The binder covers a largely helical surface of the acetolactate synthase small subunit, where a patch of hydrophobic side chains is bordered by polar and charged ones, many of them acidic. The binder is a 71-residue miniprotein that meets this surface mainly with its first and third helices.

Target sequence: MKYTLVAWMRDKPGVLNRISGMLRRRNFNIDSLQVSHSETPGISRMTFVVDGDDRVADQVIKQMRKLVDVTRVENITDRPAVLRELALIRVQTTKESRAEILQFCDIYRAQVVDVAMDSLVVQVVGSEEKVDSVLELLQNFGILELVRTGRVALARGSSQKGERRSTAVWKARSMNGQQEKTAA

Starting binder sequence: DEEEYRKDLRFLEIMLNAMKFLAKRHDGKYSEIFKEYEKKFKEFKDNGLSEEEYLELKELFKEFIQEVLDQ

Structure prediction before any mutation:
């Protein structure tokens, strides 16, 4: 199972090295890691995804909290959250396939952000499922280069008052709309 | 035009495979709808896909993809 963890840390040389060293010594399976400056000067926010069970996730949190420069660690896996990824995909094109790829971008609400003689760069922003679906589709044309940020996550504004909620509520709304459109 | 017909079939097949990829990840919720659209494509392909049928399937397939990915 995948766990979405968020850590805040001081912007000091060596902090990432200590985090990676701890993760390696404990042999945690890290699916993705994204870090950048937070809204607080001198503090970075890291979103990382751990593959394991509840015990593994609790261990990761405890070990992260022991690091002197790590100021806060949260498990937001079961909280309502905004989850996003950005991908940039260089895809091989011909004169004929370029038009097809542009149509697929329209369908997926993706953007062409660079055009070259024999390739395009496609930007995808959305769920990891959206990114994965675009990648699966674009394999038909040839992917030359891929950049993915990994998951970024921000708890929804109402999550602080309620019980944990998964993204299943979001998916259920989408599924209900699809069923009504195709029930004819 | 034979080349345009082949391109239309290829485009729809690529979409159908993307729909299959998405449907597999939703615990069967979209399986009945996907099978209906897959059957419709095979019927049109076997009888010769017209331009009107191409546009109809393309819109249905687009709506399927967008509905599964939308929240």
């Amino acid at each position: 199972m995948k766990y979405t963890l968020v850590a805040w840390m001081r912007d000091k040389p060596g902090v990432l090295n200590r985090i990676s060293g701890m993760l390696r010594r404990r042999n945690f399976n890290i699916d993705s890691l994204q870090v950048s400056h937070s809204e607080t000067p001198g503090i970075s926010r890291m979103t990382f995804v751990v593959d394991g069970d509840d015990r593994v996730a609790d261990q990761v949190i405890k070990q992260m909290r022991k690091l002197v420069d790590v100021t806060r660690v949260e498990n937001i896996t079961d909280r309502p959250a905004v989850l996003r990824e950005l991908a940039l995909i260089r895809v091989q094109t011909t004169k004929e396939s370029r038009a097809e790829i542009l149509q697929f971008c329209d369908i997926y609400r993706a953007q062409v952000v660079d055009v070259a003689m024999d390739s395009l760069v496609v930007q995808v922003v959305g769920s990891e499922e959206k990114v994965d679906s675009v990648l699966e589709l674009l394999q038909n044309f040839g992917i030359l280069e891929l950049v993915r940020t990994g998951r970024v996550a921000l708890a929804r504004g109402s999550s602080q008052k309620g019980e944990r909620r998964s993204t299943a509520v979001w998916k259920a709304r989408s599924m209900n709309g699809q069923q009504e459109k195709t029930a004819a | 035009d034979e080349e345009e017909y082949r391109k239309d079939l290829r485009f729809l097949e690529i979409m159908l495979n993307a729909m299959k990829f998405l449907a597999k990840r939703h615990d069967g919720k979209y399986s009945e709808i996907f099978k209906e659209y897959e059957k419709k494509f095979k019927e049109f392909k076997d009888n010769g896909l017209s331009e009107e049928e191409y546009l109809e399937l393309k819109e249905l397939f687009k709506e399927f993809i967008q509905e599964v990915l939308d929240q």

The target's patch consists of F104, I107, Y108 and L137, and its border includes E100, D106, R109, E129, K130 and E136. All structures and binding effects here are computed, and none has been tested by experiment. Each mutant is made from the working design, the best binder up to that point, and every replacement is in the binder.

Q: Do K7R and M15L together leave the starting binder's predicted affinity intact?

A: No, predicted affinity actually increases, and this mutant becomes the working design. In helix 1, L15 lies against target F104 and I107, as methionine does. Position 7 gives up its contact with target E96 and only grazes E100. The less flexible leucine may suit the hydrophobic patch better, but neither replacement can be credited separately.

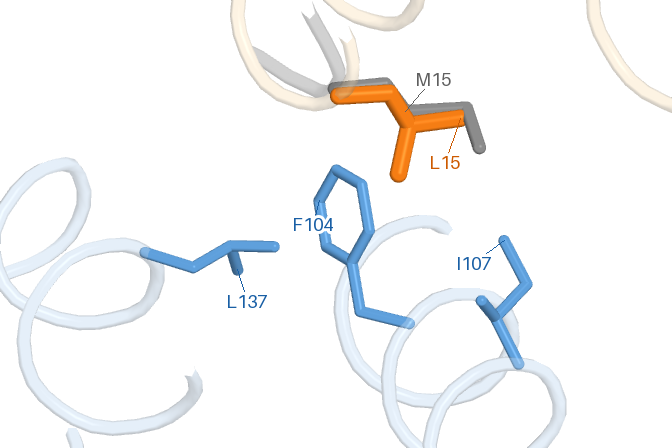
M15L is shown with target F104, I107 and L137, with the old side chain gray, the new one orange and the target's residues blue. Throughout, dashed lines are the polar contacts of just the one model drawn; the text goes by what most predictions agree on, which may be fewer bonds.

Q: Does the pair F11H and H26N hurt or help modelled binding?

A: It hurts greatly. Binder F11 rests against target E100, Q103, F104 and I107, whereas histidine hydrogen-bonds to E100 and Q103 and no longer reaches I107. In the binder's loop, N26 keeps the hydrogen bond to target E129 but not the packing. Lost packing at either site could be responsible.

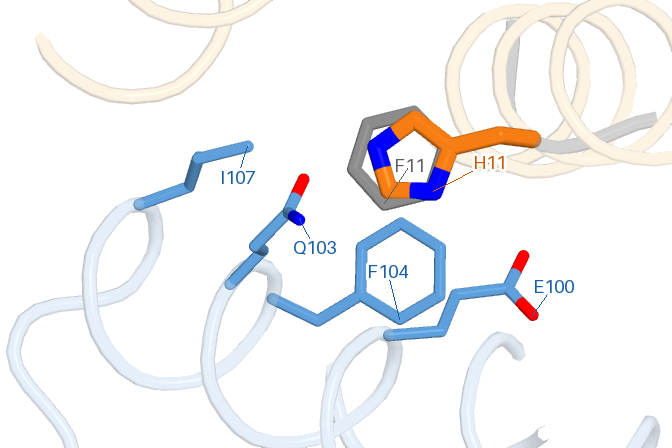
F11H is shown with target E100, Q103, F104 and I107.

Q: Could you tell me whether L22N is expected to lose or gain affinity relative to the working design?

A: It loses affinity. L22, late in helix 1, sits against target E129 and S133, while asparagine offers a hydrogen bond to S133 instead. Binder L69 and Q71 pick up contacts with target S133 and K130, respectively, but these apparently do not make up for leucine's nonpolar bulk.

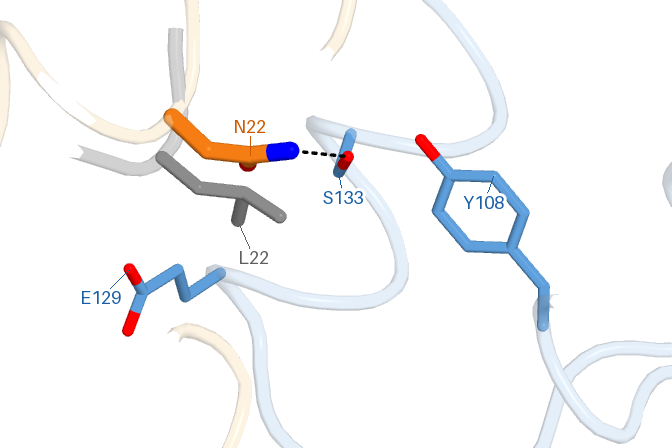
L22N is shown with target Y108, E129 and S133.

Q: Is the computed effect of F11M with I14F on affinity enhancing, neutral or detrimental?

A: Detrimental. M11 retains target E100, Q103 and F104 but loses I107. One helical turn along, F14 keeps target F104 and N140 and trades L137 for F141. Both new side chains are hydrophobic, which suggests that shape matters here too, though either could carry the cost.

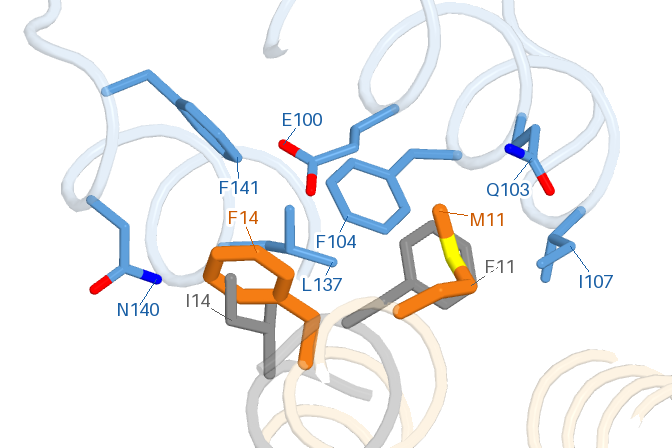
F11M and I14F are shown with target E100, Q103, F104, I107, L137, N140 and F141.

Q: Does K62E make this a weaker binder in the prediction?

A: Yes, much weaker. K62, in helix 3, forms a salt bridge with target D106 and leans on I107. Glutamate keeps only the I107 contact. It also brings a negative charge near the acidic D106, so repulsion is a likely cause.

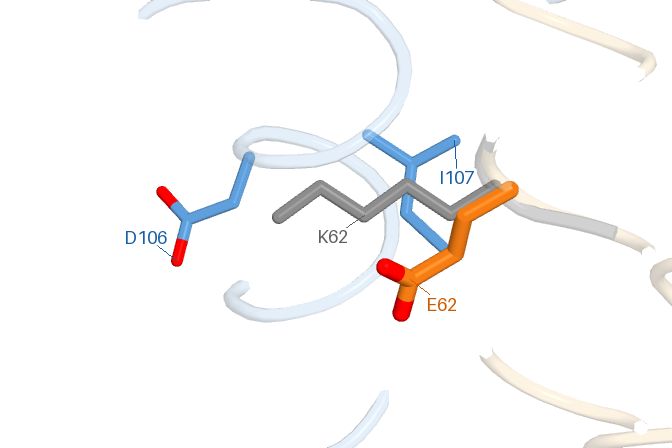
K62E is shown with target D106 and I107.

Q: Is predicted affinity intact after F11Y and F21E?

A: No, it drops sharply. Y11 hydrogen-bonds to the backbone of target Q103 but loses E100 and I107. Binder F21 covers target D132, S133 and E136, an acidic stretch where glutamate finds no lasting partner and may be repelled. Binder I14 and L22 also lose some packing, while new links form from binder R25 to target E136 and from binder Q66 to target R109. Each replacement's share of the loss is unknown.

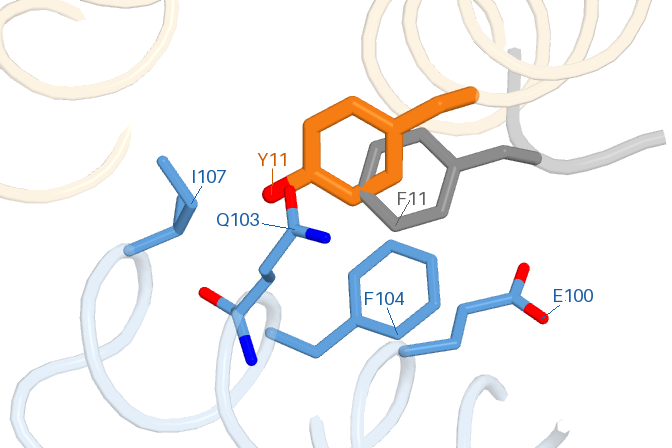
F11Y is shown with target E100, Q103, F104 and I107.

Q: Are F21G and K62R together predicted to hurt or help binding?

A: Neither, so the working design stays. Glycine gives up the ring's contacts with target D132, S133 and E136. R62 still touches target I107 but loses the D106 salt bridge and sits near the like-charged R109. The binder repositions, and its Q66 gains a hydrogen bond to target R109. The contacts do not readily explain why so little changes, but the result suggests that K62E suffers more from its negative charge than from the missing bridge.

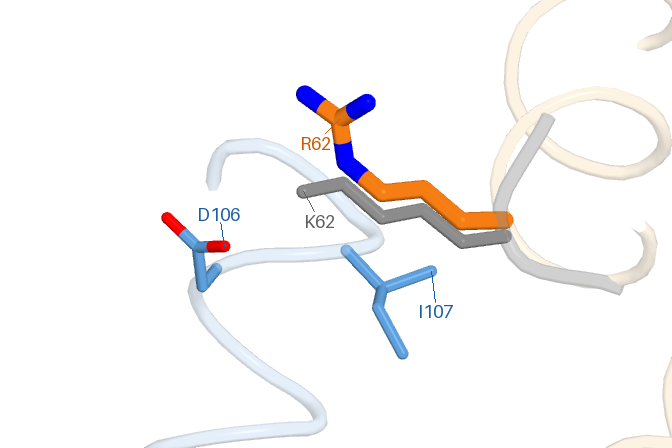
K62R is shown with target D106 and I107.

Q: Would you say whether the L15H mutant loses or gains predicted affinity?

A: It loses a great deal. L15 nestles against target F104 and I107, but with histidine the binder cannot be placed reliably, so its contacts are unknown. A polar ring is probably a poor match for this hydrophobic spot.

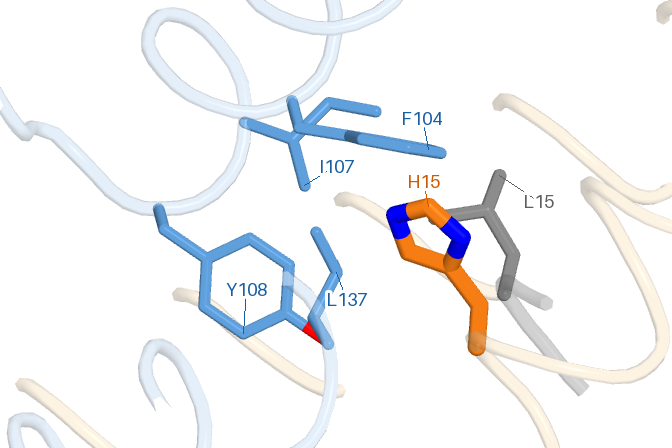
L15H is shown with target F104, I107, Y108 and L137.

Q: How would you class the modelled effect of R25H with Q71S: enhancing, neutral or detrimental?

A: About neutral, and neither is kept. Position 25 in helix 1 only brushes target E129, whether it is arginine or histidine. At the binder's C-terminus, neither Q71 nor S71 holds a consistent contact. The binder settles differently, but these side chains seem to contribute little before or after.

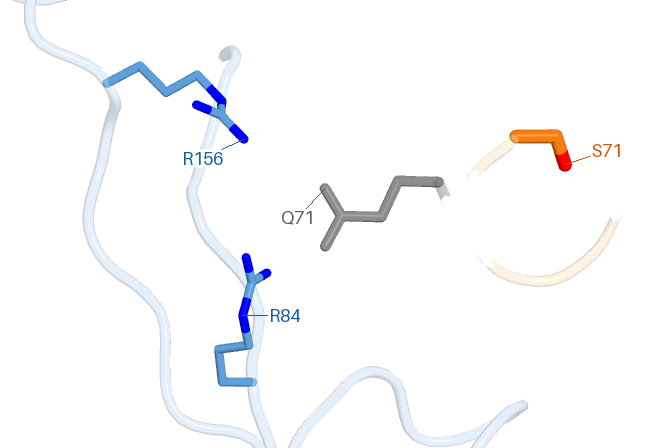
Q71S is shown with target R84 and R156.

Q: Is R7I expected to make the binder weaker?

A: Yes, weaker. R7, early in helix 1, makes glancing contact with target E100, while isoleucine has no stable partner and the binder moves. A positive charge may be useful near this acidic edge, although so faint a contact is thin evidence for the cause.

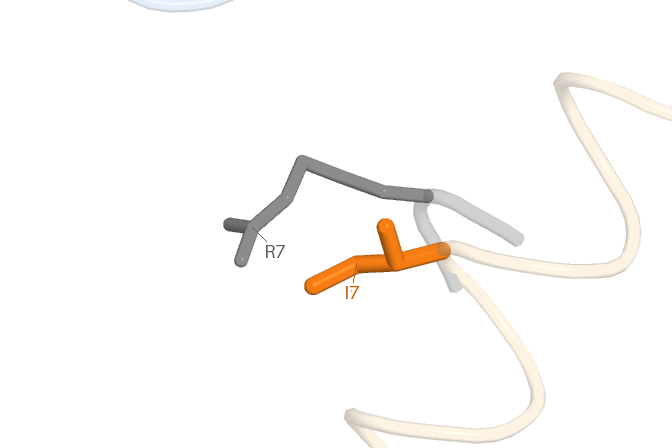
R7I is shown with the old binder laid onto the new pose and no target residue close enough to be drawn.

Q: Do L22T and R25Q leave computed affinity intact?

A: No, it drops. T22 swaps leucine's packing against target E129 and S133 for a hydrogen bond to S133. Binder Q25 now rests on target E129, and binder A18 and Q66 gain contacts with target L137 and R109, respectively. The resemblance to L22N points toward position 22, without ruling out a cost from R25Q.

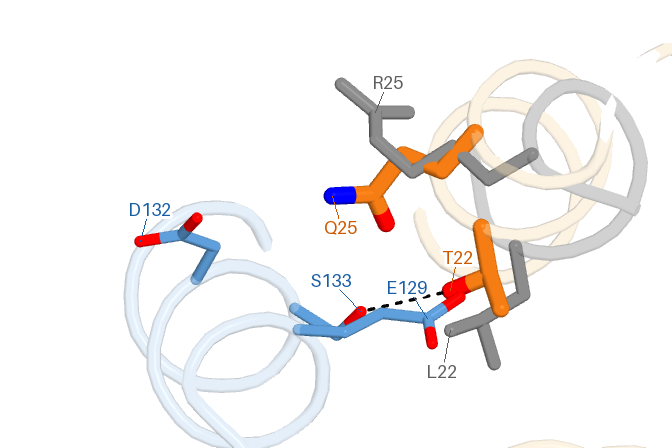
L22T and R25Q are shown with target E129, D132 and S133.

Q: Does L69I hurt or help predicted binding?

A: Neither, and leucine stays. Near the end of helix 3, L69 touches target Y108, E129 and K130. Isoleucine keeps Y108 and K130, while binder Q66 gains a hydrogen bond and packing with target R109. Either hydrophobic side chain appears to serve here.

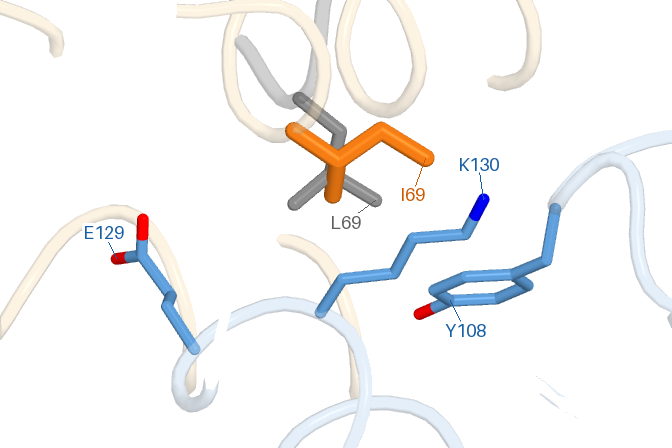
L69I is shown with target Y108, E129 and K130.

Q: Could you tell me whether Q71I loses or gains modelled affinity relative to the working design?

A: It gains affinity and joins K7R and M15L in the working design. The terminal glutamine has no settled partner, whereas isoleucine lies against target Y108, R109 and K130. It probably extends the hydrophobic interface over the tyrosine ring and the carbon stems of the basic side chains. That would fit the lack of any gain in the mutant carrying the small, polar S71.

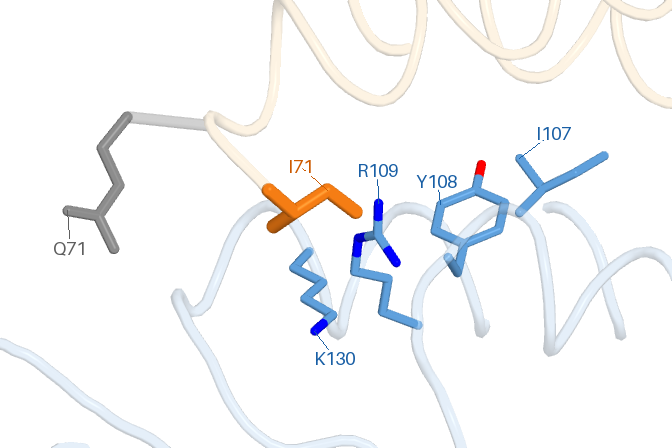
Q71I is shown with target I107, Y108, R109 and K130, with the old binder laid onto the new pose.

Q: Is I65Q predicted to be enhancing, neutral or detrimental for affinity?

A: Strongly detrimental. I65, in helix 3, presses against target I107 and Y108. The mutant yields no trustworthy bound arrangement, so glutamine's contacts cannot be described. Burying a polar amide against these side chains is likely to be costly.

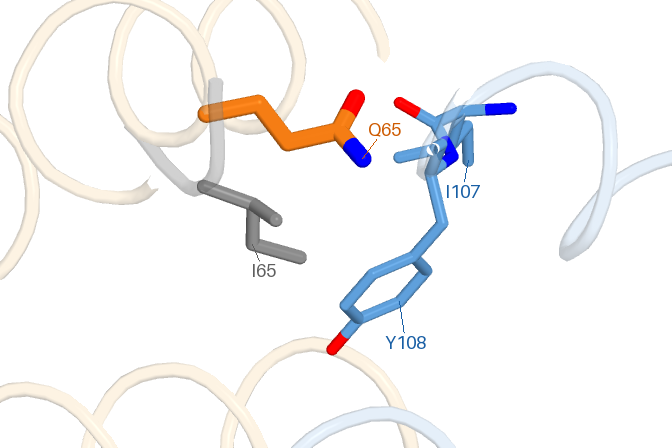
I65Q is shown with target I107 and Y108, with the mutant laid onto the earlier design's pose.

Q: Do R10A and L22V make the modelled binding weaker?

A: Yes, weaker. Alanine removes the salt bridge from binder R10 to target E100, and the shorter valine only just reaches target E129 and S133, where leucine makes full contact. Both loosen the hold of helix 1, and either could account for the decline.

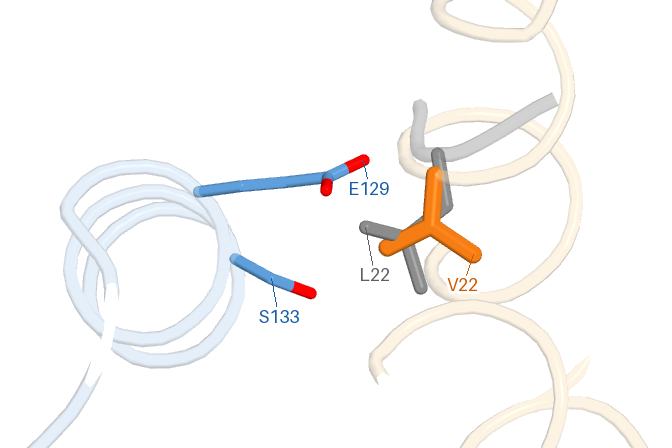
L22V is shown with target E129 and S133.

Q: Does predicted affinity stay intact with A18L and Q66I?

A: No, it falls steeply. In helix 1, the small A18 skims target Y108, S133 and L137, while leucine presses on Y108, E136 and L137. Meanwhile binder F11, I14 and L22 lose target E100, L137 and S133, respectively, as though the added bulk props the helix away. In helix 3, I66 cannot make glutamine's side-chain hydrogen bond to the backbone of target I107. Crowding, the lost bond or both may be to blame.

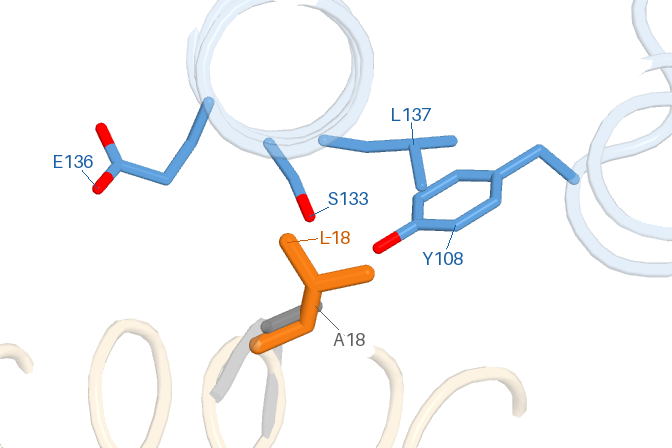
A18L is shown with target Y108, S133, E136 and L137.

Q: Which design comes out best overall?

A: The one carrying K7R, M15L and Q71I. It is predicted to bind far better than the starting binder, and its interface is modelled with confidence.

Final binder sequence: DEEEYRRDLRFLEILLNAMKFLAKRHDGKYSEIFKEYEKKFKEFKDNGLSEEEYLELKELFKEFIQEVLDI

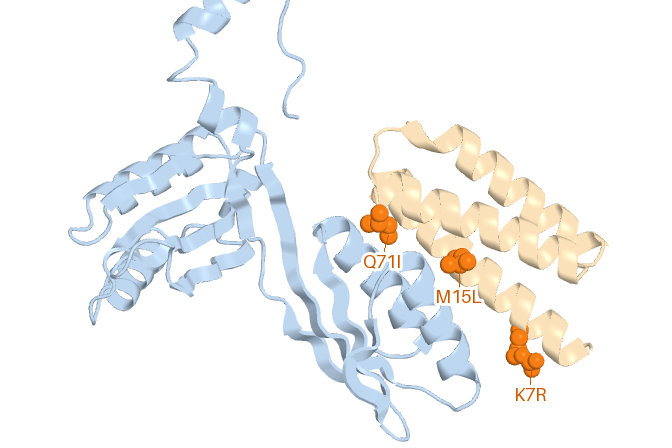
The whole final complex is shown with the target pale blue, the binder pale orange and the side chains that differ from the start as orange spheres.

Q: What does this target want from a binder?

A: The predictions favor well-fitted hydrophobic side chains over target F104, I107, Y108 and L137. Binder F11, I14 and L15 supply them from helix 1, I65 and either leucine or isoleucine at 69 from helix 3, and I71 extends the cover toward target R109 and K130. Leucine is also favored at binder position 22, against target E129 and S133.

Around the border, the favored design sets positive charges against the target's acids, with binder R7 and R10 near target E100 and binder K62 at target D106. It also keeps hydrogen bonds from binder H26, K58 and Q66 to target E129, Q103 and the I107 backbone, respectively, though their individual worth is not established. The binder's F21 ring and K62 salt bridge appear dispensable in at least one combination.

The predictions argue against polar side chains at binder positions 15, 22 and 65, a negative charge at 62 and isoleucine at 7. Less certainly, because the evidence comes from paired replacements, they discourage replacing F11, enlarging I14 or A18, and putting an acid at 21. On this surface, mutants that trade hydrophobic packing for a new hydrogen bond tend to lose predicted affinity.